Target, an HD domain-containing protein from Hyphomicrobiales: MSELIDKAIAIATEAHEGQSSKTGGPFIDHVRRVAETVAGEDEKQVAWLHDVVEKGPGWTFERLREEGFSEAVVDAVDAMSKRDGEEYFAFVRRSIENPLARPVKRADLTDNLAQMRQMGGDDSKFAEGLRILNERYPT

Starting antibody Fv, numbered sequentially along each chain: VH: QITLKESGPTLVKPTQTLTLTCTFSGFSLSEGVRQVSWIRQPPGKALEWLALIGLAESGLNNPSLKSRLTVTKDTSKNQVVLTMTNMDPVDTATYYCARIIGTGGMDYWGQGTLVTVSS VL: DIQMTQSPSSLSTSVGDRVTITCRASQGIGSRLAWYQQKPGKAPKLLIYEASSLQSGVASRFSGSGSGTDFTFTISSLQPEDVATYFCQQASGSTFTFGQGTKLEIK

Predicted starting complex, target first:
């Protein structure tokens, strides 16, 4: 299990090399913060991989299965991946219905909100996303 | 000081299997930062991406060429190998290997090797 | 599969002129677009990555812009050594697709 987390880290590092976040830092730092926020072994794998297919050149869900990630992990990464033409809040509503993706999506929205606030940017999209999640799945 | 170089046969006959080796230096696949890609260019025509492989054991092939392509690596030798089956005269092209960066650009290219498919 | 439509297919203009080449993707690709220069008998050279980022060692007269489906490559003042074919390339999704190229010549 720690071997799969190490593999997820290696894949995410490769996939996001040279990518910048909206705040200007390395994109991998966002991914790391999300992974550090979740506790479960599968949750950490999903967190490290959550943008690999969406943003990583040459990565597919099938390629992740070939690397040995479980169907549950790959399905959660799929749930975390925005589809072409998908409205953002529809994407949020879809992603939180996957139980493994849900805690990762919460961490993702929380990190994006914090980062936008730190730079003084418009955080309203991420705040609304968290509201949708918390309304649907109250803690 | 990053270099890549293609090696292999320059003439093959129709139906034969082509095997090309990309030997590179100045970076490593074992460190997990870069992928190596194969690209071809028929004379006077556009570039066509063929395959890639990196740190992960899996690679990716262009689906338009389906099962004709196999890409493998020898990380200890800094080599990536392309195998392409059932060669045809339309496969005559200059074959390149190149390094892919995380934004999907190909920042260092080999000089290319012309492969002619002719009886 | 994401098609890249590049225009014009050829362009002839004068030294010092501004050159504009466009690339259109068949679906949204974000900023996952690169621009290359290729001279006869040579491998392509990466000029622009991520739609607008200048590759190290590339002259500042080259620039790129755009996101989504419509992208523009610009040479602010054409130099004699810029005679080449220029290609765009998308890196969104599971394939890499190149435009068919724009052959740039000097009048």
């Amino acid at each position: 299990m720690s071997e799969l987390i190490d593999k997820a880290i290696a894949i995410a590092t490769e996939a996001h090399e040279g990518q910048s976040s909206k705040t200007g830092g390395p994109f991998i730092d966002h991914v790391r913060r999300v992974a550090e926020t979740v506790a479960g072994e599968d949750e950490k794998q999903v967190a490290w991989l959550h943008d690999v297919v969406e943003k990583g050149p040459g990565w597919t869900f099938e390629r992740l299965r070939e690397e040995g990630f479980s169907e549950a992990v790959v399905d959660a990464v799929d749930a975390m991946s925005k589809r072409d033409g998908e409205e953002y809040f529809a994407f949020v509503r879809r992603s939180i219905e996957n139980p493994l993706a849900r805690p990762v999506k919460r961490a993702d929205l929380t990190d994006n909100l914090a980062q936008m606030r730190q730079m003084g940017g418009d955080d309203s999209k991420f705040a609304e996303g968290l509201r949708i999640l918390n309304e649907r799945y109250p803690t | 000081q990053i270099t890549l170089k293609e090696s292999g046969p320059t003439l093959v006959k129709p139906t034969q299997t082509l095997t090309l080796t990309c030997t590179f230096s100045g970076f490593s696949l074992s460190e997990g930062v870069r992928q190596v890609s194969w690209i071809r260019q028929p004379p006077g025509k556009a570039l066509e991406w063929l395959a890639l492989i990196g740190l992960a054991e899996s690679g990716l092939n262009n689906p338009s060429l389906k099962s004709r392509l196999t890409v493998t690596k020898d990380t200890s030798k800094n080599q990536v190998v392309l195998t392409m089956t059932n060669m045809d005269p339309v496969d005559t092209a200059t074959y390149y290997c190149a390094r892919i960066i995380g934004t999907g650009g190909m920042d260092y290219w080999g000089q290319g090797t012309l492969v002619t498919v002719s009886s | 599969d994401i098609q890249m439509t590049q225009s014009p297919s050829s362009l002839s203009t004068s030294v010092g002129d501004r050159v504009t080449i466009t690339c259109r993707a068949s679906q949204g690709i974000g900023s996952r677009l690169a621009w290359y220069q290729q001279k006869p008998g040579k491998a392509p050279k990466l000029l622009i990555y991520e739609a607008s980022s200048l590759q190290s060692g590339v002259a500042s007269r080259f620039s790129g812009s755009g996101s989504g489906t419509d992208f523009t490559f610009t040479i602010s003042s054409l130099q004699p050594e810029d005679v080449a074919t220029y290609f765009c390339q998308q890196a969104s999704g599971s394939t890499f697709t190149f435009g068919q190229g724009t052959k740039l010549e000097i009048k």

All structures and outcomes below were computed predictions, and none was measured in a lab.

## Step 1: heavy-chain G54D

Predicted affinity with heavy-chain G54D fell far below that of the parent sequence. The CDR-H2 glycine had only grazed target E14 and R63, and with aspartate no reliable binding pose emerged. The site may have lacked room for a side chain, particularly an acidic one near target E14.

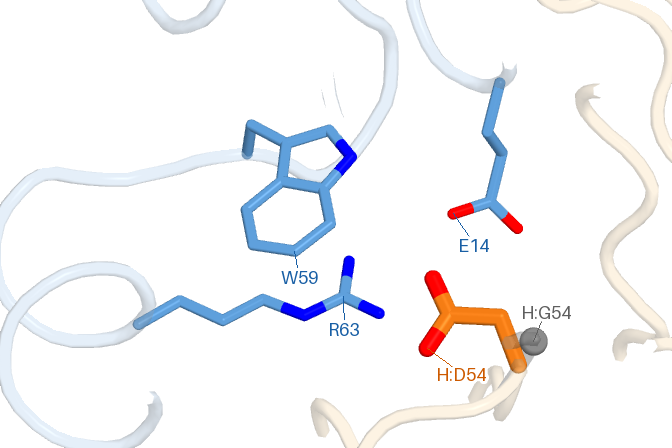
Heavy-chain G54D overlaid on the earlier pose, with the old residue gray, the new one orange, and target E14, W59 and R63 blue. Each close-up shows one of several predicted models, with close polar atoms joined by dashes; the discussion ignores those that don't recur across predictions.

## Step 2: heavy-chain G54T

Here heavy-chain G54T sharply lowered predicted binding. Glycine's faint contact with target E14 and R63 again gave way to an uncertain pose. Because threonine is uncharged, crowding or lost backbone flexibility seemed a better explanation than charge alone.

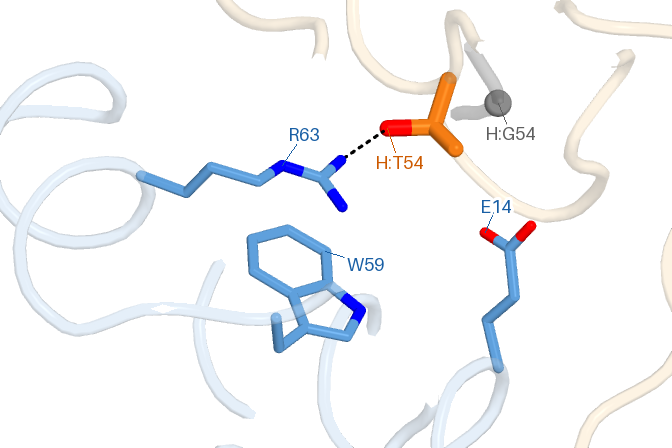
Heavy-chain G54T with target E14, W59 and R63.

## Step 3: heavy-chain A56R

Once heavy-chain A56R was introduced, the antibody became a weaker predicted binder. The CDR-H2 alanine had rested against target W59 and E67, whereas the arginine variant could not be placed reliably. Arginine could in principle pair with that glutamate, but its bulk may have fitted poorly where a methyl group had sat.

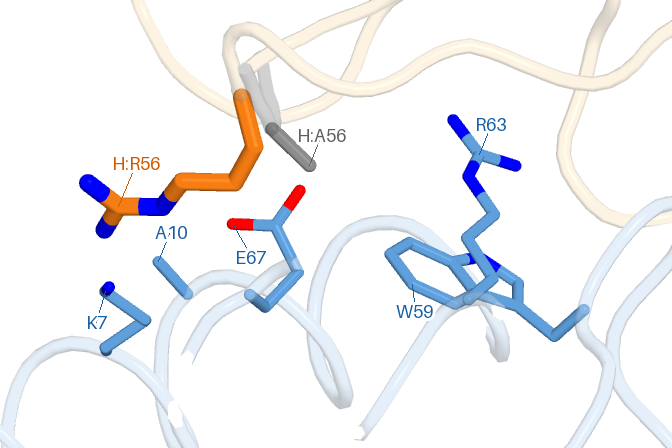
Heavy-chain A56R with target K7, A10, W59, R63 and E67.

## Step 4: heavy-chain A56E and light-chain S94D

Relative to the parent sequence, heavy-chain A56E with light-chain S94D greatly weakened the modelled association. The alanine had lain against target W59 and E67, and the CDR-L3 serine had brushed target T60. The variant had no dependable pose. Bulk and negative charge beside target E67 were plausible causes, but the two substitutions were not separated.

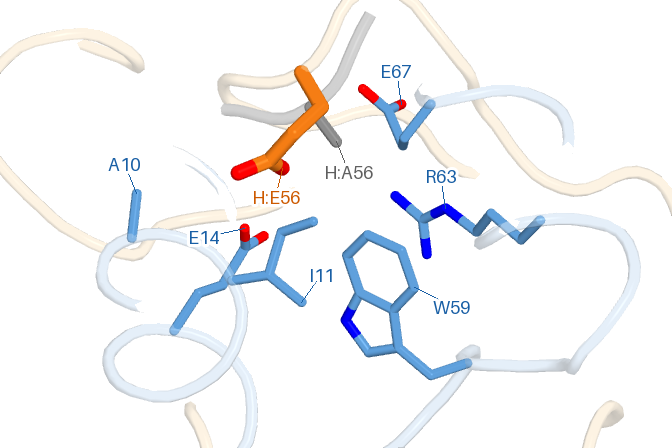
Heavy-chain A56E with target A10, I11, E14, W59, R63 and E67.

## Step 5: heavy-chain I101G

Heavy-chain I101G was expected to strengthen the complex greatly, and it was carried forward. The CDR-H3 isoleucine had made only marginal contact with target P57, while glycine lightly touched both E17 and P57. Heavy-chain Q35 lost its hydrogen bond to the target P57 backbone.

These contacts did not explain the gain. Removing a branched side chain may have relaxed the loop, where neighboring heavy-chain G102 hydrogen-bonded through its backbone to target E17 and Q19.

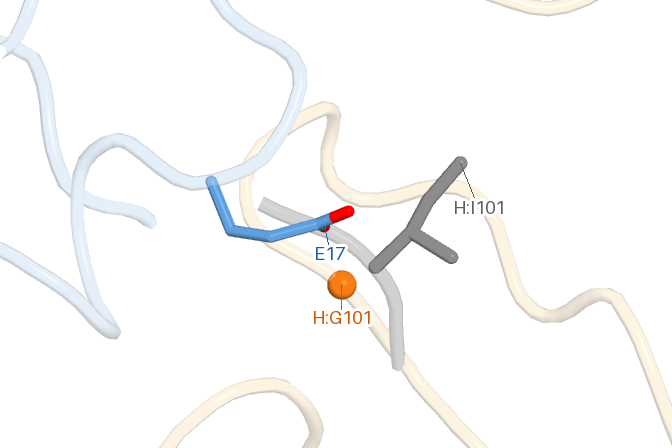
Heavy-chain I101G with target E17.

## Step 6: heavy-chain G54I

With heavy-chain G54I, computed affinity dropped far below that of the new parent sequence. Glycine had sat just within reach of target E14 and R63, and isoleucine left no trustworthy pose. Acidic, polar and hydrophobic replacements had now fared alike, suggesting a need for glycine's small size or backbone freedom.

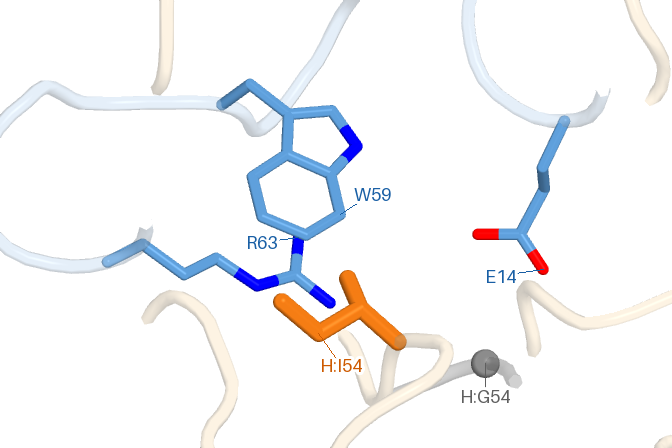
Heavy-chain G54I overlaid on the earlier pose, with target E14, W59 and R63.

## Step 7: heavy-chain L55I and A56Y

Here heavy-chain L55I and A56Y together lowered predicted binding by a wide margin. The CDR-H2 leucine had made a backbone hydrogen bond to target E14, but isoleucine held no consistent contact. Tyrosine kept alanine's packing against target W59 and E67, added packing against I11 and E14, and hydrogen-bonded to E14 and the A10 backbone. Heavy-chain V33 lost its contact with target E17.

The large ring may have gained its contacts by displacing its neighbors, although neither substitution was tested alone.

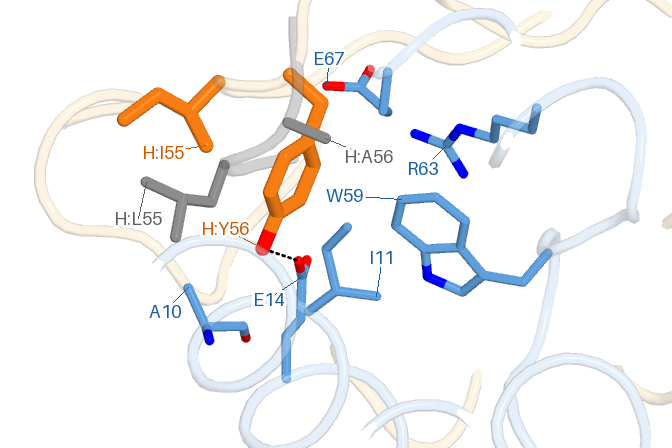
Heavy-chain L55I and A56Y with target A10, I11, E14, W59, R63 and E67.

## Step 8: heavy-chain G101T

Once heavy-chain G101T was introduced, the antibody was predicted to bind more weakly. Threonine skimmed target E17 and P57 just as glycine had, so the contacts offered no explanation. Threonine and isoleucine both branch at the beta carbon, and their shared disadvantage suggested that the loop benefited from glycine's flexibility.

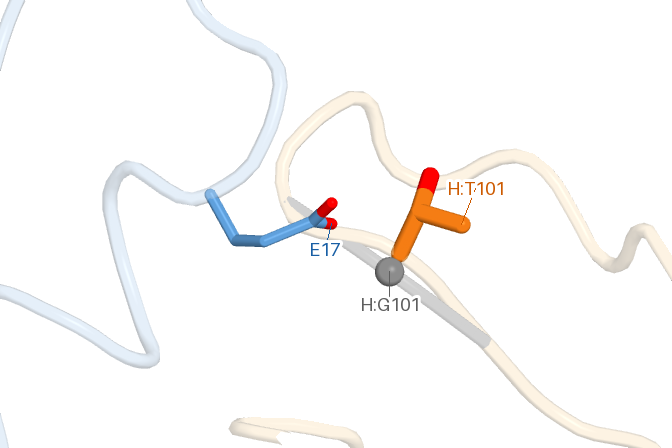
Heavy-chain G101T with target E17.

## Step 9: heavy-chain L55F

Relative to the parent sequence, heavy-chain L55F hardly altered the predicted association, and it was not kept. Phenylalanine preserved leucine's backbone hydrogen bond to target E14 and added packing against A10. Heavy-chain G32 gained a backbone-to-backbone hydrogen bond with target E14, and heavy-chain S58 met target E66. The position apparently had room for a ring, but the extra contacts brought no clear benefit.

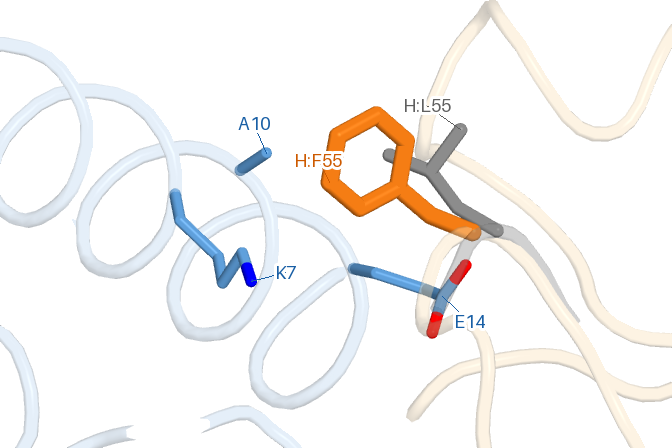
Heavy-chain L55F with target K7, A10 and E14.

## Step 10: heavy-chain V33F and L55V

Heavy-chain V33F and L55V together were expected to strengthen the complex, and both entered the parent sequence. In CDR-H1, phenylalanine lay against target E17 as valine had. Heavy-chain V55 kept the backbone hydrogen bond to target E14 and also nestled against A10, I11 and E14. Heavy-chain G32 gained a backbone-to-backbone hydrogen bond with target E14.

A closer fit to this target helix or a broader surface against target E17 may have helped, but neither substitution could be credited individually.

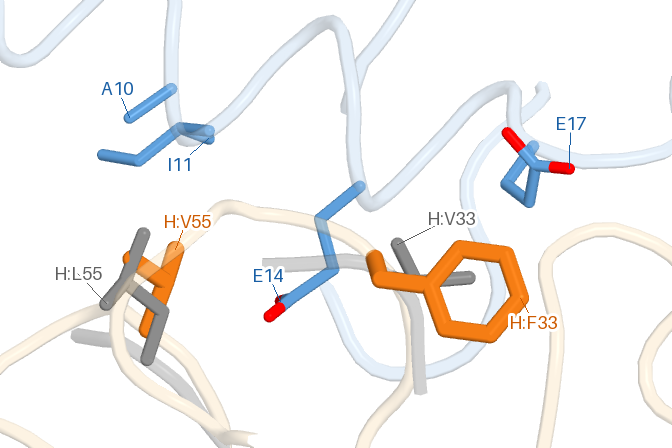
Heavy-chain V33F and L55V with target A10, I11, E14 and E17.

## Step 11: heavy-chain I100L

Predicted affinity with heavy-chain I100L stayed near that of the parent sequence, which kept its isoleucine. Neither residue at this CDR-H3 position made lasting contact with the target, which probably made the swap easy to tolerate. Heavy-chain Q35 regained its hydrogen bond to the target P57 backbone, without evident benefit.

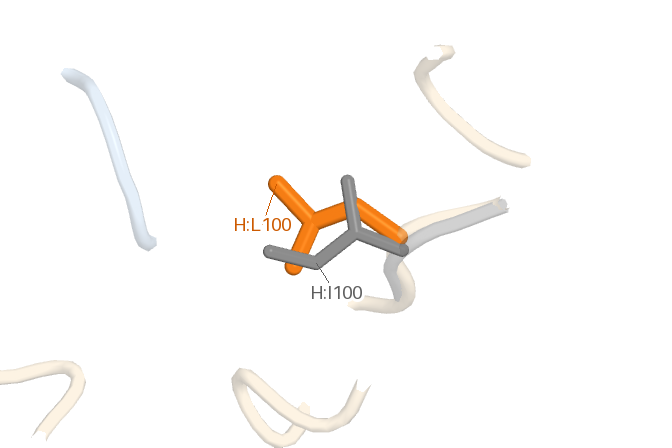
Heavy-chain I100L, with no target residue near enough to be drawn.

## Step 12: heavy-chain I53V and light-chain F96I

Here heavy-chain I53V with light-chain F96I held modelled binding about steady, and neither was adopted. In CDR-H2, valine grazed target R63 as isoleucine had. In CDR-L3, phenylalanine had covered target P57 and G58, whereas its replacement made no stable contact. Heavy-chain L52 gained packing against target G58, and heavy-chain Q35 hydrogen-bonded to the target P57 backbone, possibly offsetting the loss.

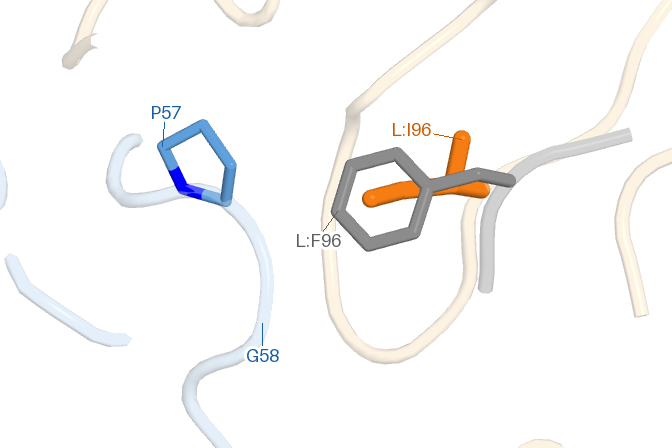
Light-chain F96I with target P57 and G58.

## Step 13: heavy-chain G32K and Q35E

Once heavy-chain G32K and Q35E were introduced into CDR-H1, the antibody became a far weaker predicted binder. Glycine had shared a backbone hydrogen bond with target E14, while glutamine had leaned on E14 and hydrogen-bonded to R63. The variant yielded no reliable pose. Lysine may have distorted the loop, or glutamate may have repelled target E14, but their effects could not be told apart.

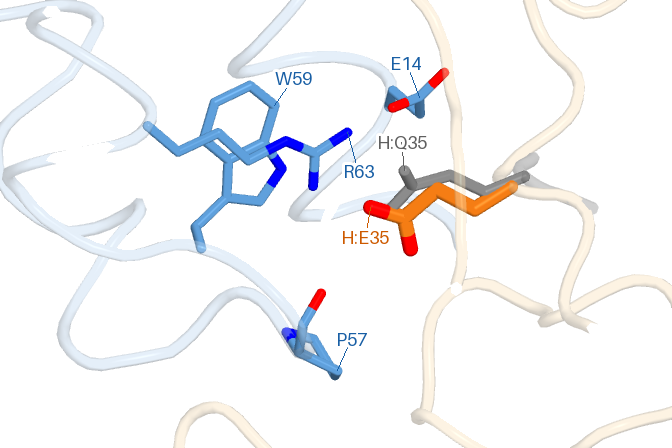
Heavy-chain Q35E overlaid on the earlier pose, with target E14, P57, W59 and R63.

## Step 14: light-chain R32K

Relative to the parent sequence, light-chain R32K left the computed association essentially unchanged and was not retained. The CDR-L1 arginine had hydrogen-bonded to the target E54 backbone while lying near the like-charged target K55. Lysine bonded to the backbones of both, suggesting that either long, basic donor could serve this loop.

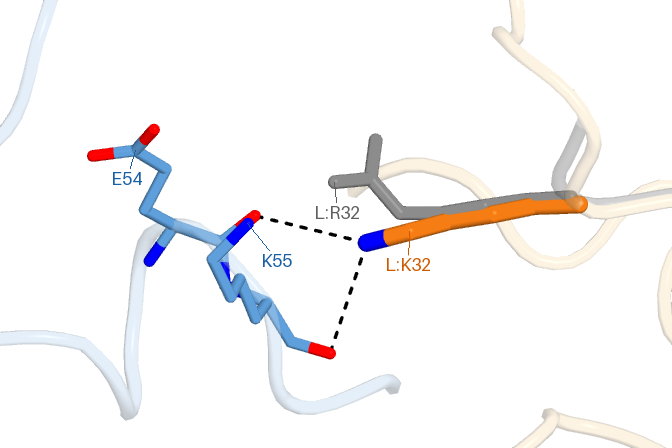
Light-chain R32K with target E54 and K55.

## Step 15: heavy-chain S58Y and G102A

Heavy-chain S58Y with G102A was expected to weaken the complex severely. The CDR-H2 serine had hydrogen-bonded to target R63 and E67 through its backbone, and to E67 through its hydroxyl. The CDR-H3 glycine's backbone had bonded to target Q19 and the E17 backbone. The variant could not be positioned with confidence. Added bulk at either site might have disrupted these close approaches, but neither substitution was isolated.

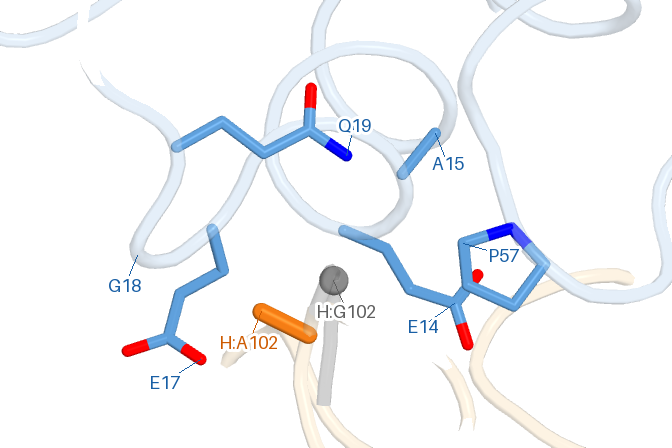
Heavy-chain G102A with target E14, A15, E17, G18, Q19 and P57.

## Final design

The best design carried heavy-chain V33F, L55V and I101G. Its interface was modelled with confidence, and its predicted binding was far better than that of the starting antibody.

Final sequence: VH: QITLKESGPTLVKPTQTLTLTCTFSGFSLSEGFRQVSWIRQPPGKALEWLALIGVAESGLNNPSLKSRLTVTKDTSKNQVVLTMTNMDPVDTATYYCARIGGTGGMDYWGQGTLVTVSS VL: DIQMTQSPSSLSTSVGDRVTITCRASQGIGSRLAWYQQKPGKAPKLLIYEASSLQSGVASRFSGSGSGTDFTFTISSLQPEDVATYFCQQASGSTFTFGQGTKLEIK

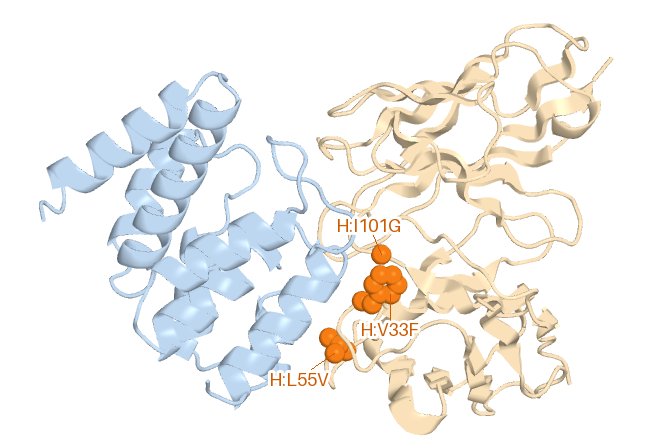
The whole final complex, with the target pale blue, the antibody pale orange, and side chains that differ from the start as orange spheres.

## What the predictions favored

The predictions favored a mainly heavy-chain interface rich in backbone hydrogen bonds. Heavy-chain G32 and V55 bonded to target E14, heavy-chain E57 and S58 to target E67, and heavy-chain G102 to target E17 and Q19. Heavy-chain Q35 and S58 supplied neutral polar side chains for target R63 and E67, respectively.

Small residues were favored in the heavy-chain loops, most clearly glycine at 54 and 101 and alanine at 56, the last against target I11, W59 and E67. Aromatic heavy-chain F33 against target E17 and compact, hydrophobic heavy-chain V55 against target A10, I11 and E14 were favored as a pair. Light-chain position 32 accepted either arginine or lysine, and light-chain F96 appeared replaceable, at least alongside heavy-chain I53V.

The predictions argued against adding a side chain at heavy-chain 54, bulk at heavy-chain 56 or beta-branching at heavy-chain 101. Less certainly, since the evidence came from paired substitutions, they also disfavored enlarging heavy-chain G32, S58 or G102 and placing new acidic groups near target E14 and E67.